# Mutating a minibinder against an AAA domain-containing protein

The starting design was a 72-residue minibinder that laid a helix and a strand against an AAA domain-containing protein from Sinosporangium album, of which the sequence here may be one domain. Nothing was assayed: all structures and effects on binding were computed.

Target: MLPSVRTFIFIAGAPGVGKSTTAQLLRDRLDSPLFEFGWIPEFRNTGTRLTTYREDEALAFENLALVAKNYARHGFKNIIITDLEDKRIGELAEVYADYDYALFTLRMKDQGLLRRVC

Starting binder: SFLEISDGTDENEVIIYELMYQNLEKDIDEFLEKVKEKIDDLSEEEKDEEMKILKEKLLEMNQPQVDYEIVN

The binder's first helix lay across the target's Leu25, Leu26 and Phe104, with its beginning near the target's N-terminus. Its C-terminal strand paired with the target strand running from Tyr101 to Arg107.

Each variant was made from the working design, the best so far, and compared with it. Below, mutated binder residues are spelled out, and three-letter names belong to the target unless marked as the binder's.

## Glutamate 11 to tyrosine, asparagine 12 to glutamine, aspartate 67 to phenylalanine

In the first helix, glutamate 11 touched Met1, Pro3 and Ser4, and asparagine 12 touched Ser4 and Phe104. On the strand, aspartate 67 formed a salt bridge with Arg107. Predicted engagement of the target waned.

Glutamine added hydrogen bonds to Arg6 and Asn78, but tyrosine kept only Met1, and phenylalanine replaced the salt bridge with packing. The losses may have outweighed the gain.

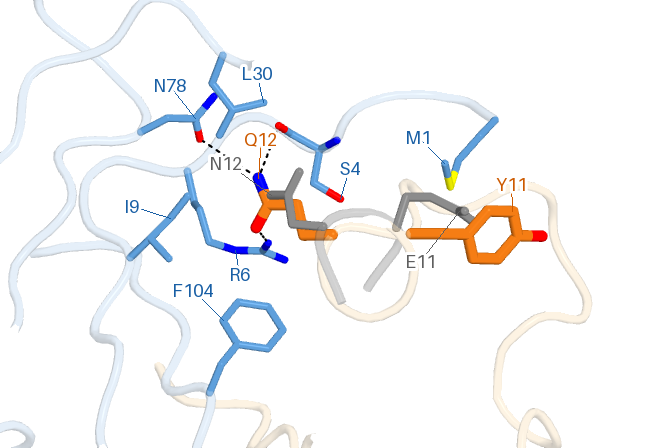
Binder mutations glutamate 11 to tyrosine and asparagine 12 to glutamine near Met1, Ser4, Arg6 and Asn78, with old side chains gray, new ones orange and target residues blue. Dashes in these pictures mark polar contacts in a single prediction; a bond that most other predictions lack is treated as absent in the text.

## Aspartate 7 to threonine, asparagine 12 to serine, aspartate 67 to serine

Aspartate 7, in a loop, had no steady contact. Asparagine 12 hydrogen-bonded to the Ser4 backbone, and aspartate 67 paired with Arg107. Together, these mutations impaired modelled binding.

Threonine made no lasting contact either, and serine 67 hydrogen-bonded to Arg107. Serine 12 kept Phe104 but lost Ser4, perhaps being too short to span both.

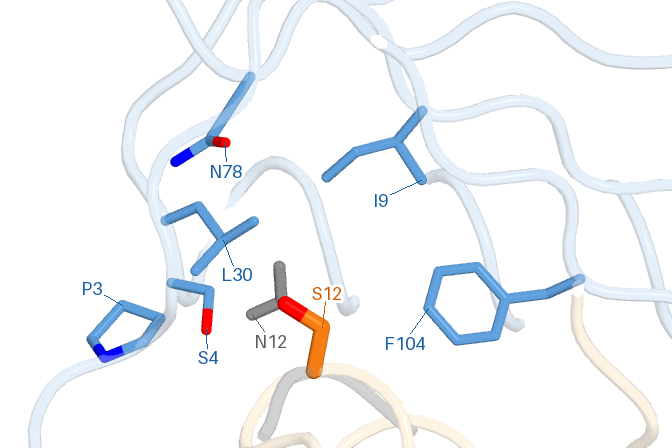
Asparagine 12 to serine, near Ser4 and Phe104.

## Asparagine 12 to glutamine, leucine 19 to isoleucine, phenylalanine 31 to tyrosine

Along the first helix, asparagine 12 met Ser4 and Phe104, leucine 19 rested on Leu25 and Leu26, and phenylalanine 31 had no regular partner. With these mutations, the predicted hold tightened, and this became the working design.

Glutamine kept the Ser4 bond, added bonds to Arg6 and Asn78, and packed against Ile9 and Leu30. Its extra methylene plausibly carried the amide to more partners. Isoleucine added Thr22 and tyrosine reached Leu114, so credit could not be assigned.

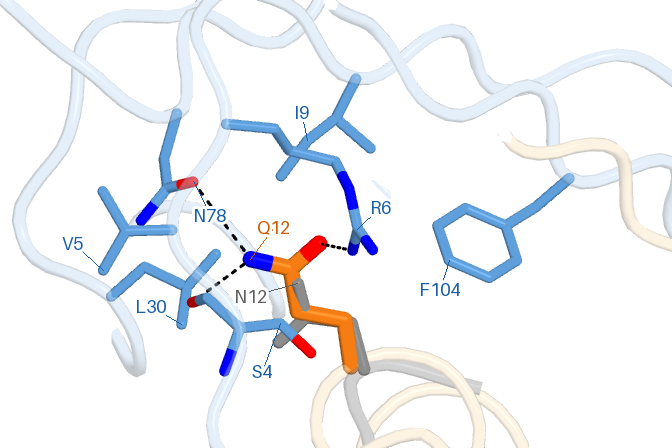
Asparagine 12 to glutamine, among Ser4, Arg6, Ile9, Asn78 and Phe104.

## Isoleucine 19 to phenylalanine, isoleucine 70 to leucine

Isoleucine 19 lay against Thr22, Leu25 and Leu26, and isoleucine 70, on the strand, against Ala102. The variant was expected to fall behind the working design.

Leucine kept Ala102. Phenylalanine exchanged Thr22 for Arg29, whose salt bridge with the binder's Glu18 disappeared. The ring may have been too bulky here.

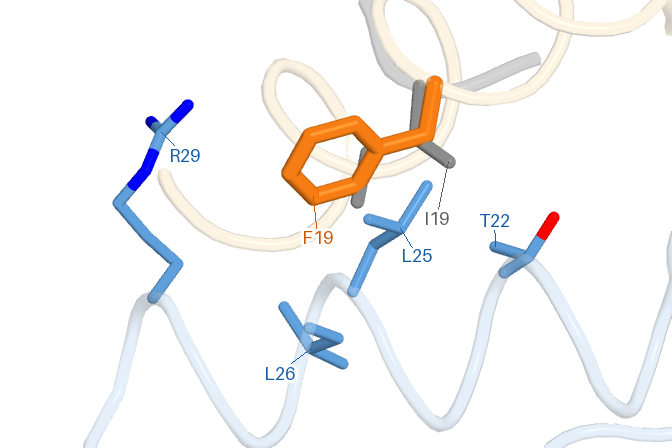
Isoleucine 19 to phenylalanine, beside Thr22, Leu25, Leu26 and Arg29.

## Glutamate 4 to leucine

Glutamate 4, in the binder's opening loop, touched Met1 and hydrogen-bonded to its backbone. Computed affinity was maintained, and the mutation was not kept.

Leucine found no stable partner. A contact between two probably mobile chain ends seemed to be worth little.

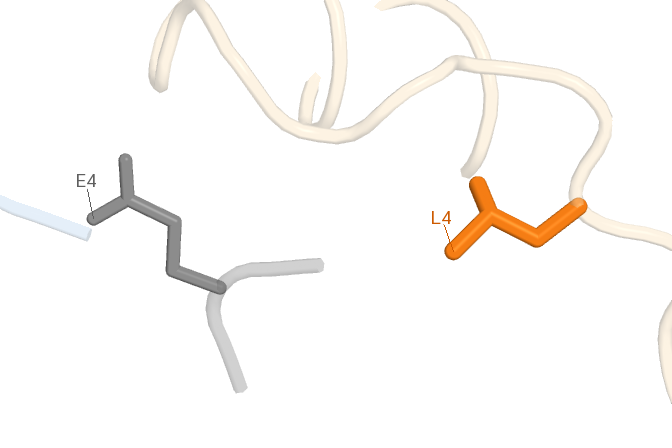
Glutamate 4 to leucine, with the old binder laid onto the new pose and no target residue near enough to draw.

## Glutamine 12 to tyrosine, aspartate 67 to serine

Glutamine 12 hydrogen-bonded to Ser4, Arg6 and Asn78, while aspartate 67 bridged to Arg107. Modelled engagement waned sharply.

Tyrosine kept Ser4 and Asn78 but lost Arg6, as did the binder's Asp10. Serine again hydrogen-bonded to Arg107. A large, rigid ring may have disturbed the arrangement around Arg6, although it was not tried alone.

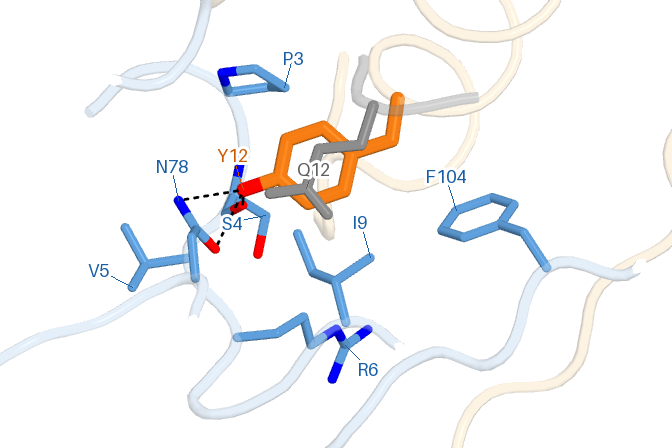
Glutamine 12 to tyrosine, among Pro3, Ser4, Arg6, Asn78 and Phe104.

## Glycine 8 to glutamate, asparagine 23 to glutamate

Glycine 8, in the loop, had no persistent contact, and asparagine 23, in the first helix, only grazed Thr21, Thr22 and Leu25. The pair improved predicted binding and joined the working design.

Glutamate 23 settled against Thr21 and Leu25, probably helped by its longer side chain. Glutamate 8 just brushed Met1 and Leu2, while the binder's Asp7 gained a backbone bond with Leu2. Either mutation could have contributed.

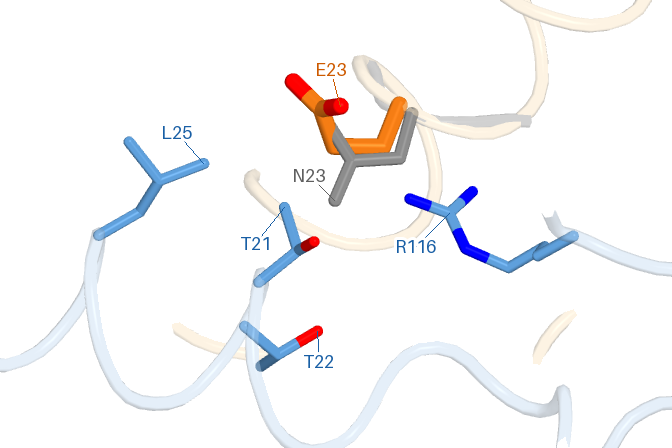
Asparagine 23 to glutamate, near Thr21, Thr22 and Leu25.

## Glutamine 63 to leucine

Just before the binder's strand, glutamine 63 packed against Lys109 and shared a backbone hydrogen bond with it. With leucine, the computed hold loosened.

The backbone bond survived, but the packing went, as did the hydrogen bond from the binder's Gln65 side chain to Arg107. This charged edge seemed to prefer a polar neighbor.

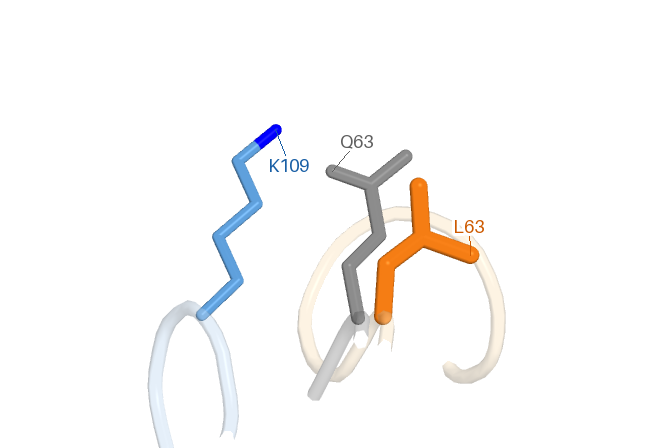
Glutamine 63 to leucine, beside Lys109.

## Asparagine 62 to isoleucine

Asparagine 62, ending the second helix, made only glancing contact with Met108, Lys109 and Leu114. The variant was predicted to come out ahead, and it became the working design.

Isoleucine packed among Met108, Leu113, Leu114 and Val117, and its backbone bonded to Lys109 and Asp110. The binder's Asp27 and Tyr31 reached Cys118 and Val117, while its opening loop lost backbone bonds to Met1 and Leu2. Covering a hydrophobic patch that an amide suited poorly was the likely benefit.

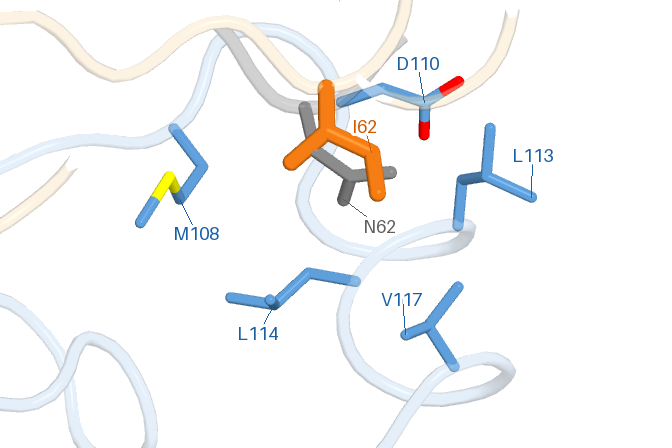
Asparagine 62 to isoleucine, among Met108, Leu113, Leu114 and Val117.

## Glutamine 12 to leucine, tyrosine 31 to phenylalanine

Glutamine 12 still bonded to Ser4, Arg6 and Asn78, and tyrosine 31 lay on Val117. Predicted affinity worsened.

Phenylalanine kept Val117. Leucine packed against Pro3, Ile9, Leu30 and Phe104 but could form none of the amide's hydrogen bonds, making it the likelier cause.

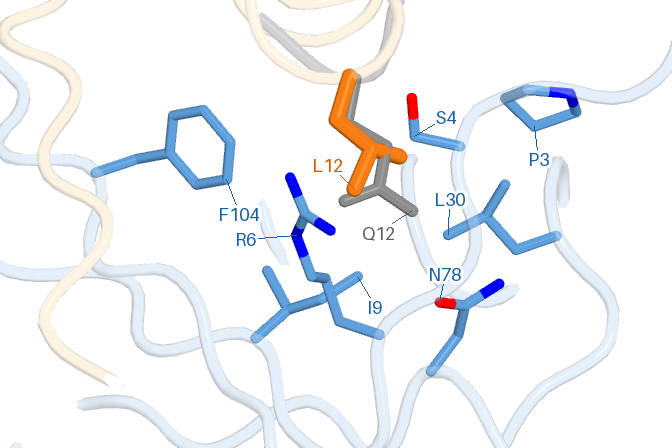
Glutamine 12 to leucine, near Ser4, Arg6, Ile9, Asn78 and Phe104.

## Threonine 9 to alanine, glutamate 18 to arginine

Threonine 9, in the loop, skimmed Met1, and glutamate 18, in the first helix, formed a salt bridge with Arg29. Modelled engagement persisted essentially unchanged, so the working design stood.

Alanine still skimmed Met1, while arginine had no steady partner. The lost bridge may have been worth little because water competes for exposed charges.

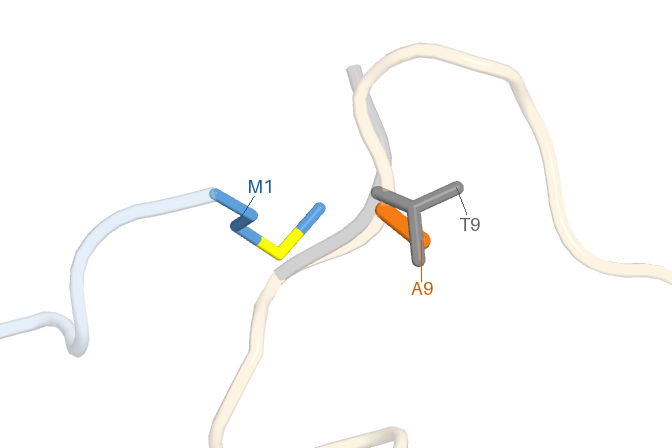
Threonine 9 to alanine, near Met1.

## Aspartate 10 to glutamate, tyrosine 68 to serine

Aspartate 10, just before the first helix, bonded to Ser4 and bridged to Arg6. Tyrosine 68, on the strand, leaned on Phe104. The mutations had no clear effect on predicted binding and were not retained.

Glutamate lost both contacts, while serine still touched Phe104. Apparently neither the bridge nor the ring was essential.

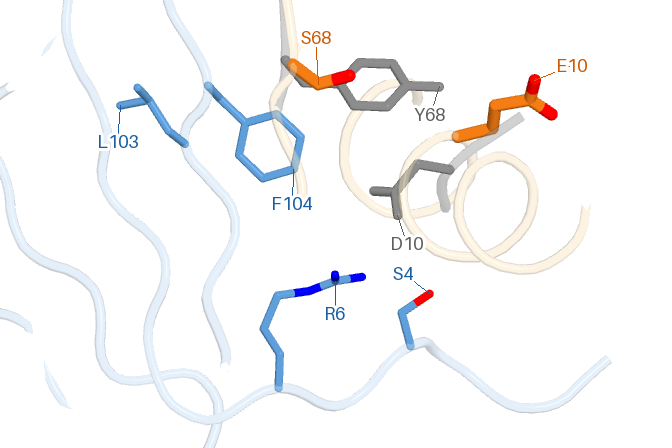
Aspartate 10 to glutamate and tyrosine 68 to serine, with Ser4, Arg6 and Phe104.

## Isoleucine 16 to valine, proline 64 to serine, tyrosine 68 to proline

Isoleucine 16, in the first helix, touched Leu26 and Phe104. On the strand, proline 64 touched Met108 and tyrosine 68 touched Phe104. With these mutations, the predicted hold loosened greatly.

The binder could not be placed reliably, so no new contacts could be read. Proline lacks a backbone NH and tends to disrupt strands, making position 68 a suspect, particularly since serine had been tolerated there. Reduced packing at 16 or added flexibility at 64 could also have mattered.

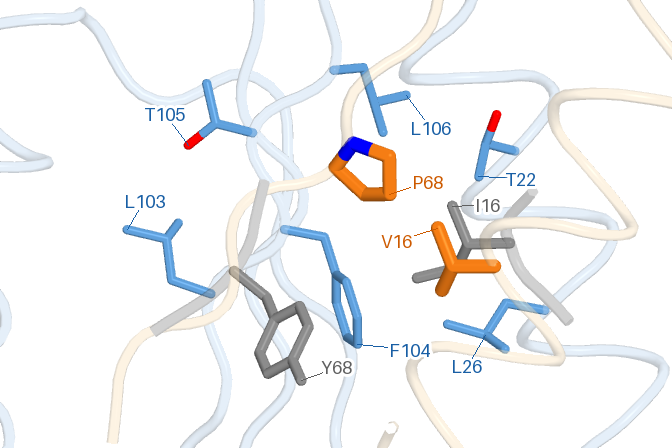
Isoleucine 16 to valine and tyrosine 68 to proline, with Leu26, Phe104 and Leu106.

## Threonine 9 to valine, aspartate 67 to serine

Threonine 9 lightly touched Met1. Aspartate 67 had a backbone bond with Thr105 and its salt bridge with Arg107. The variant was expected to finish about level, and it was set aside.

Valine made no steady contact, and serine kept only the backbone bond. This tolerance suggested that position 12 had caused the earlier declines involving serine 67, although the surrounding design had since changed.

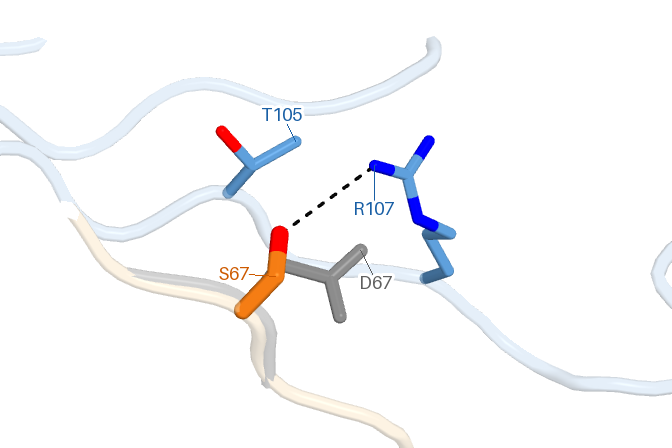
Aspartate 67 to serine, beside Thr105 and Arg107.

## Isoleucine 19 to leucine

Isoleucine 19 sat on Thr22, Leu25 and Leu26. Computed affinity held about steady with the original leucine restored, and isoleucine stayed.

Leucine gave up only Thr22. Either aliphatic side chain seemed adequate, which pointed toward glutamine 12 or tyrosine 31 as the source of the earlier gain.

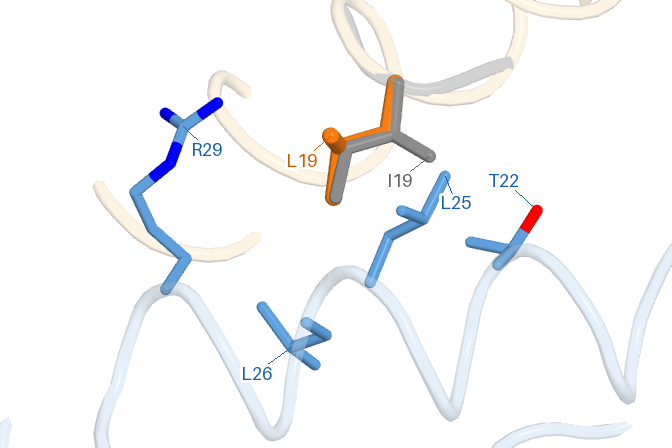
Isoleucine 19 to leucine, against Thr22, Leu25 and Leu26.

## Isoleucine 28 to valine

Isoleucine 28, in the first helix, was only just in reach of Val117. Predicted engagement remained much the same, and valine was not adopted.

The marginal contact persisted, so the missing carbon had probably buried little target surface.

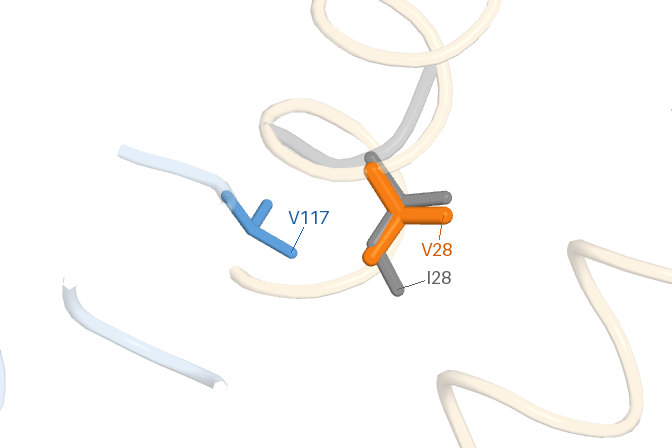
Isoleucine 28 to valine, near Val117.

## Aspartate 10 to isoleucine, leucine 24 to glutamine, methionine 61 to alanine

Aspartate 10 bonded to Ser4 and Arg6. Leucine 24, in the first helix, grazed Leu114, and methionine 61, in the second, packed against Leu113. These mutations severely impaired modelled binding.

Isoleucine lost the polar contacts, glutamine met Met108, and alanine scarcely reached Leu113. The binder's Ile62 also lost its backbone bond with Asp110. Since glutamate 10 had shed the same polar contacts without clear cost, weakened packing around the hydrophobic patch was the likelier explanation.

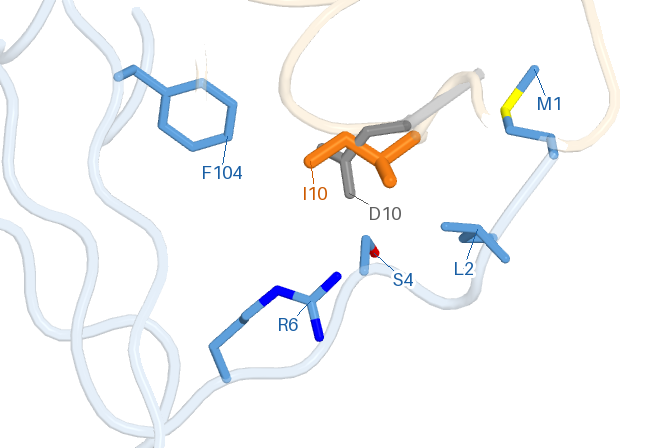
Aspartate 10 to isoleucine, near Ser4, Arg6 and Phe104.

## Glutamate 11 to glutamine

Glutamate 11 touched Met1 and Pro3 and hydrogen-bonded to the Ser4 backbone. With glutamine, the predicted hold was about the same, and glutamate stayed.

Glutamine packed along Met1, Leu2 and Pro3 without the Ser4 bond, suggesting that neither that bond nor the charge was required.

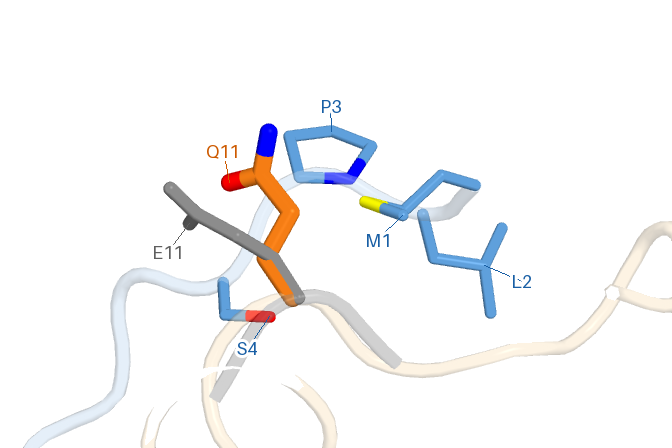
Glutamate 11 to glutamine, alongside Met1, Leu2, Pro3 and Ser4.

## Glutamate 18 to lysine, valine 71 to asparagine

Glutamate 18 bridged to Arg29, and valine 71, ending the strand, had packing and a backbone bond with Tyr101. The variant was expected to come out level, leaving the working design in place.

Lysine, like arginine before it, found no partner. Asparagine kept the Tyr101 contacts, touched Asp100 and added hydrogen bonds to the Tyr99 and Tyr101 backbones. These may merely have replaced bonds to water.

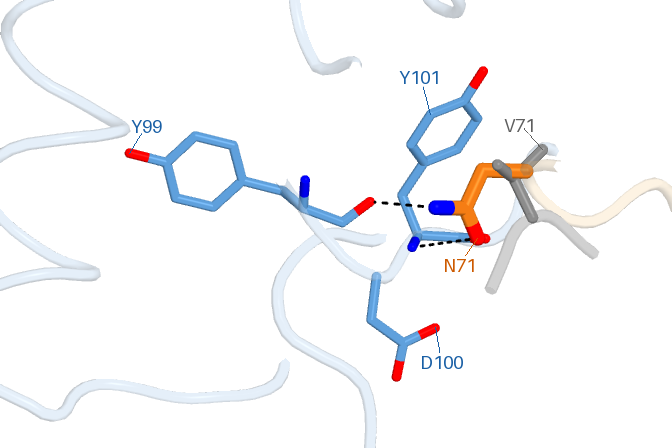
Valine 71 to asparagine, beside Tyr99, Asp100 and Tyr101.

## The final design and what the target wants

The best design was the variant that introduced isoleucine 62. It also carried the binder's Glu8, Gln12, Ile19, Glu23 and Tyr31. Its interface was modelled with confidence, and it was predicted to bind far better than the start.

Final binder: SFLEISDETDEQEVIIYEIMYQELEKDIDEYLEKVKEKIDDLSEEEKDEEMKILKEKLLEMIQPQVDYEIVN

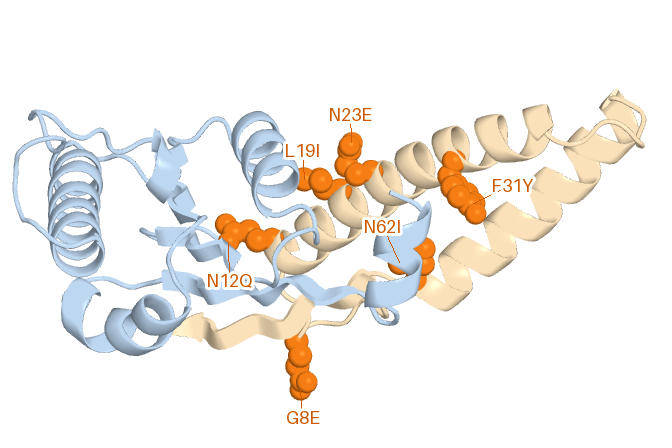
The final complex, with the target pale blue, the binder pale orange and side chains that differ from the start as orange spheres.

The predictions most clearly favored a hydrophobic side chain, isoleucine, at binder position 62, against the target's Met108, Leu113, Leu114 and Val117. Next to it, they favored polar glutamine over leucine at 63, facing Lys109.

Along the binder's first helix, they favored glutamine at 12, whose amide reached Ser4, Arg6 and Asn78. Aliphatic residues at 16 and 19 covered Leu25, Leu26 and Phe104. Glutamate 23 and tyrosine 31 extended this face, though each arrived with other mutations. The binder's strand supplied backbone pairing through positions 65, 67, 69 and 71, while its opening loop and the salt bridges from 10, 18 and 67 appeared dispensable.

On evidence from combined mutations, the predictions favored avoiding serine, leucine or tyrosine at 12, phenylalanine at 19, proline in the middle of the strand, and loss of hydrophobic bulk at 24 and 61.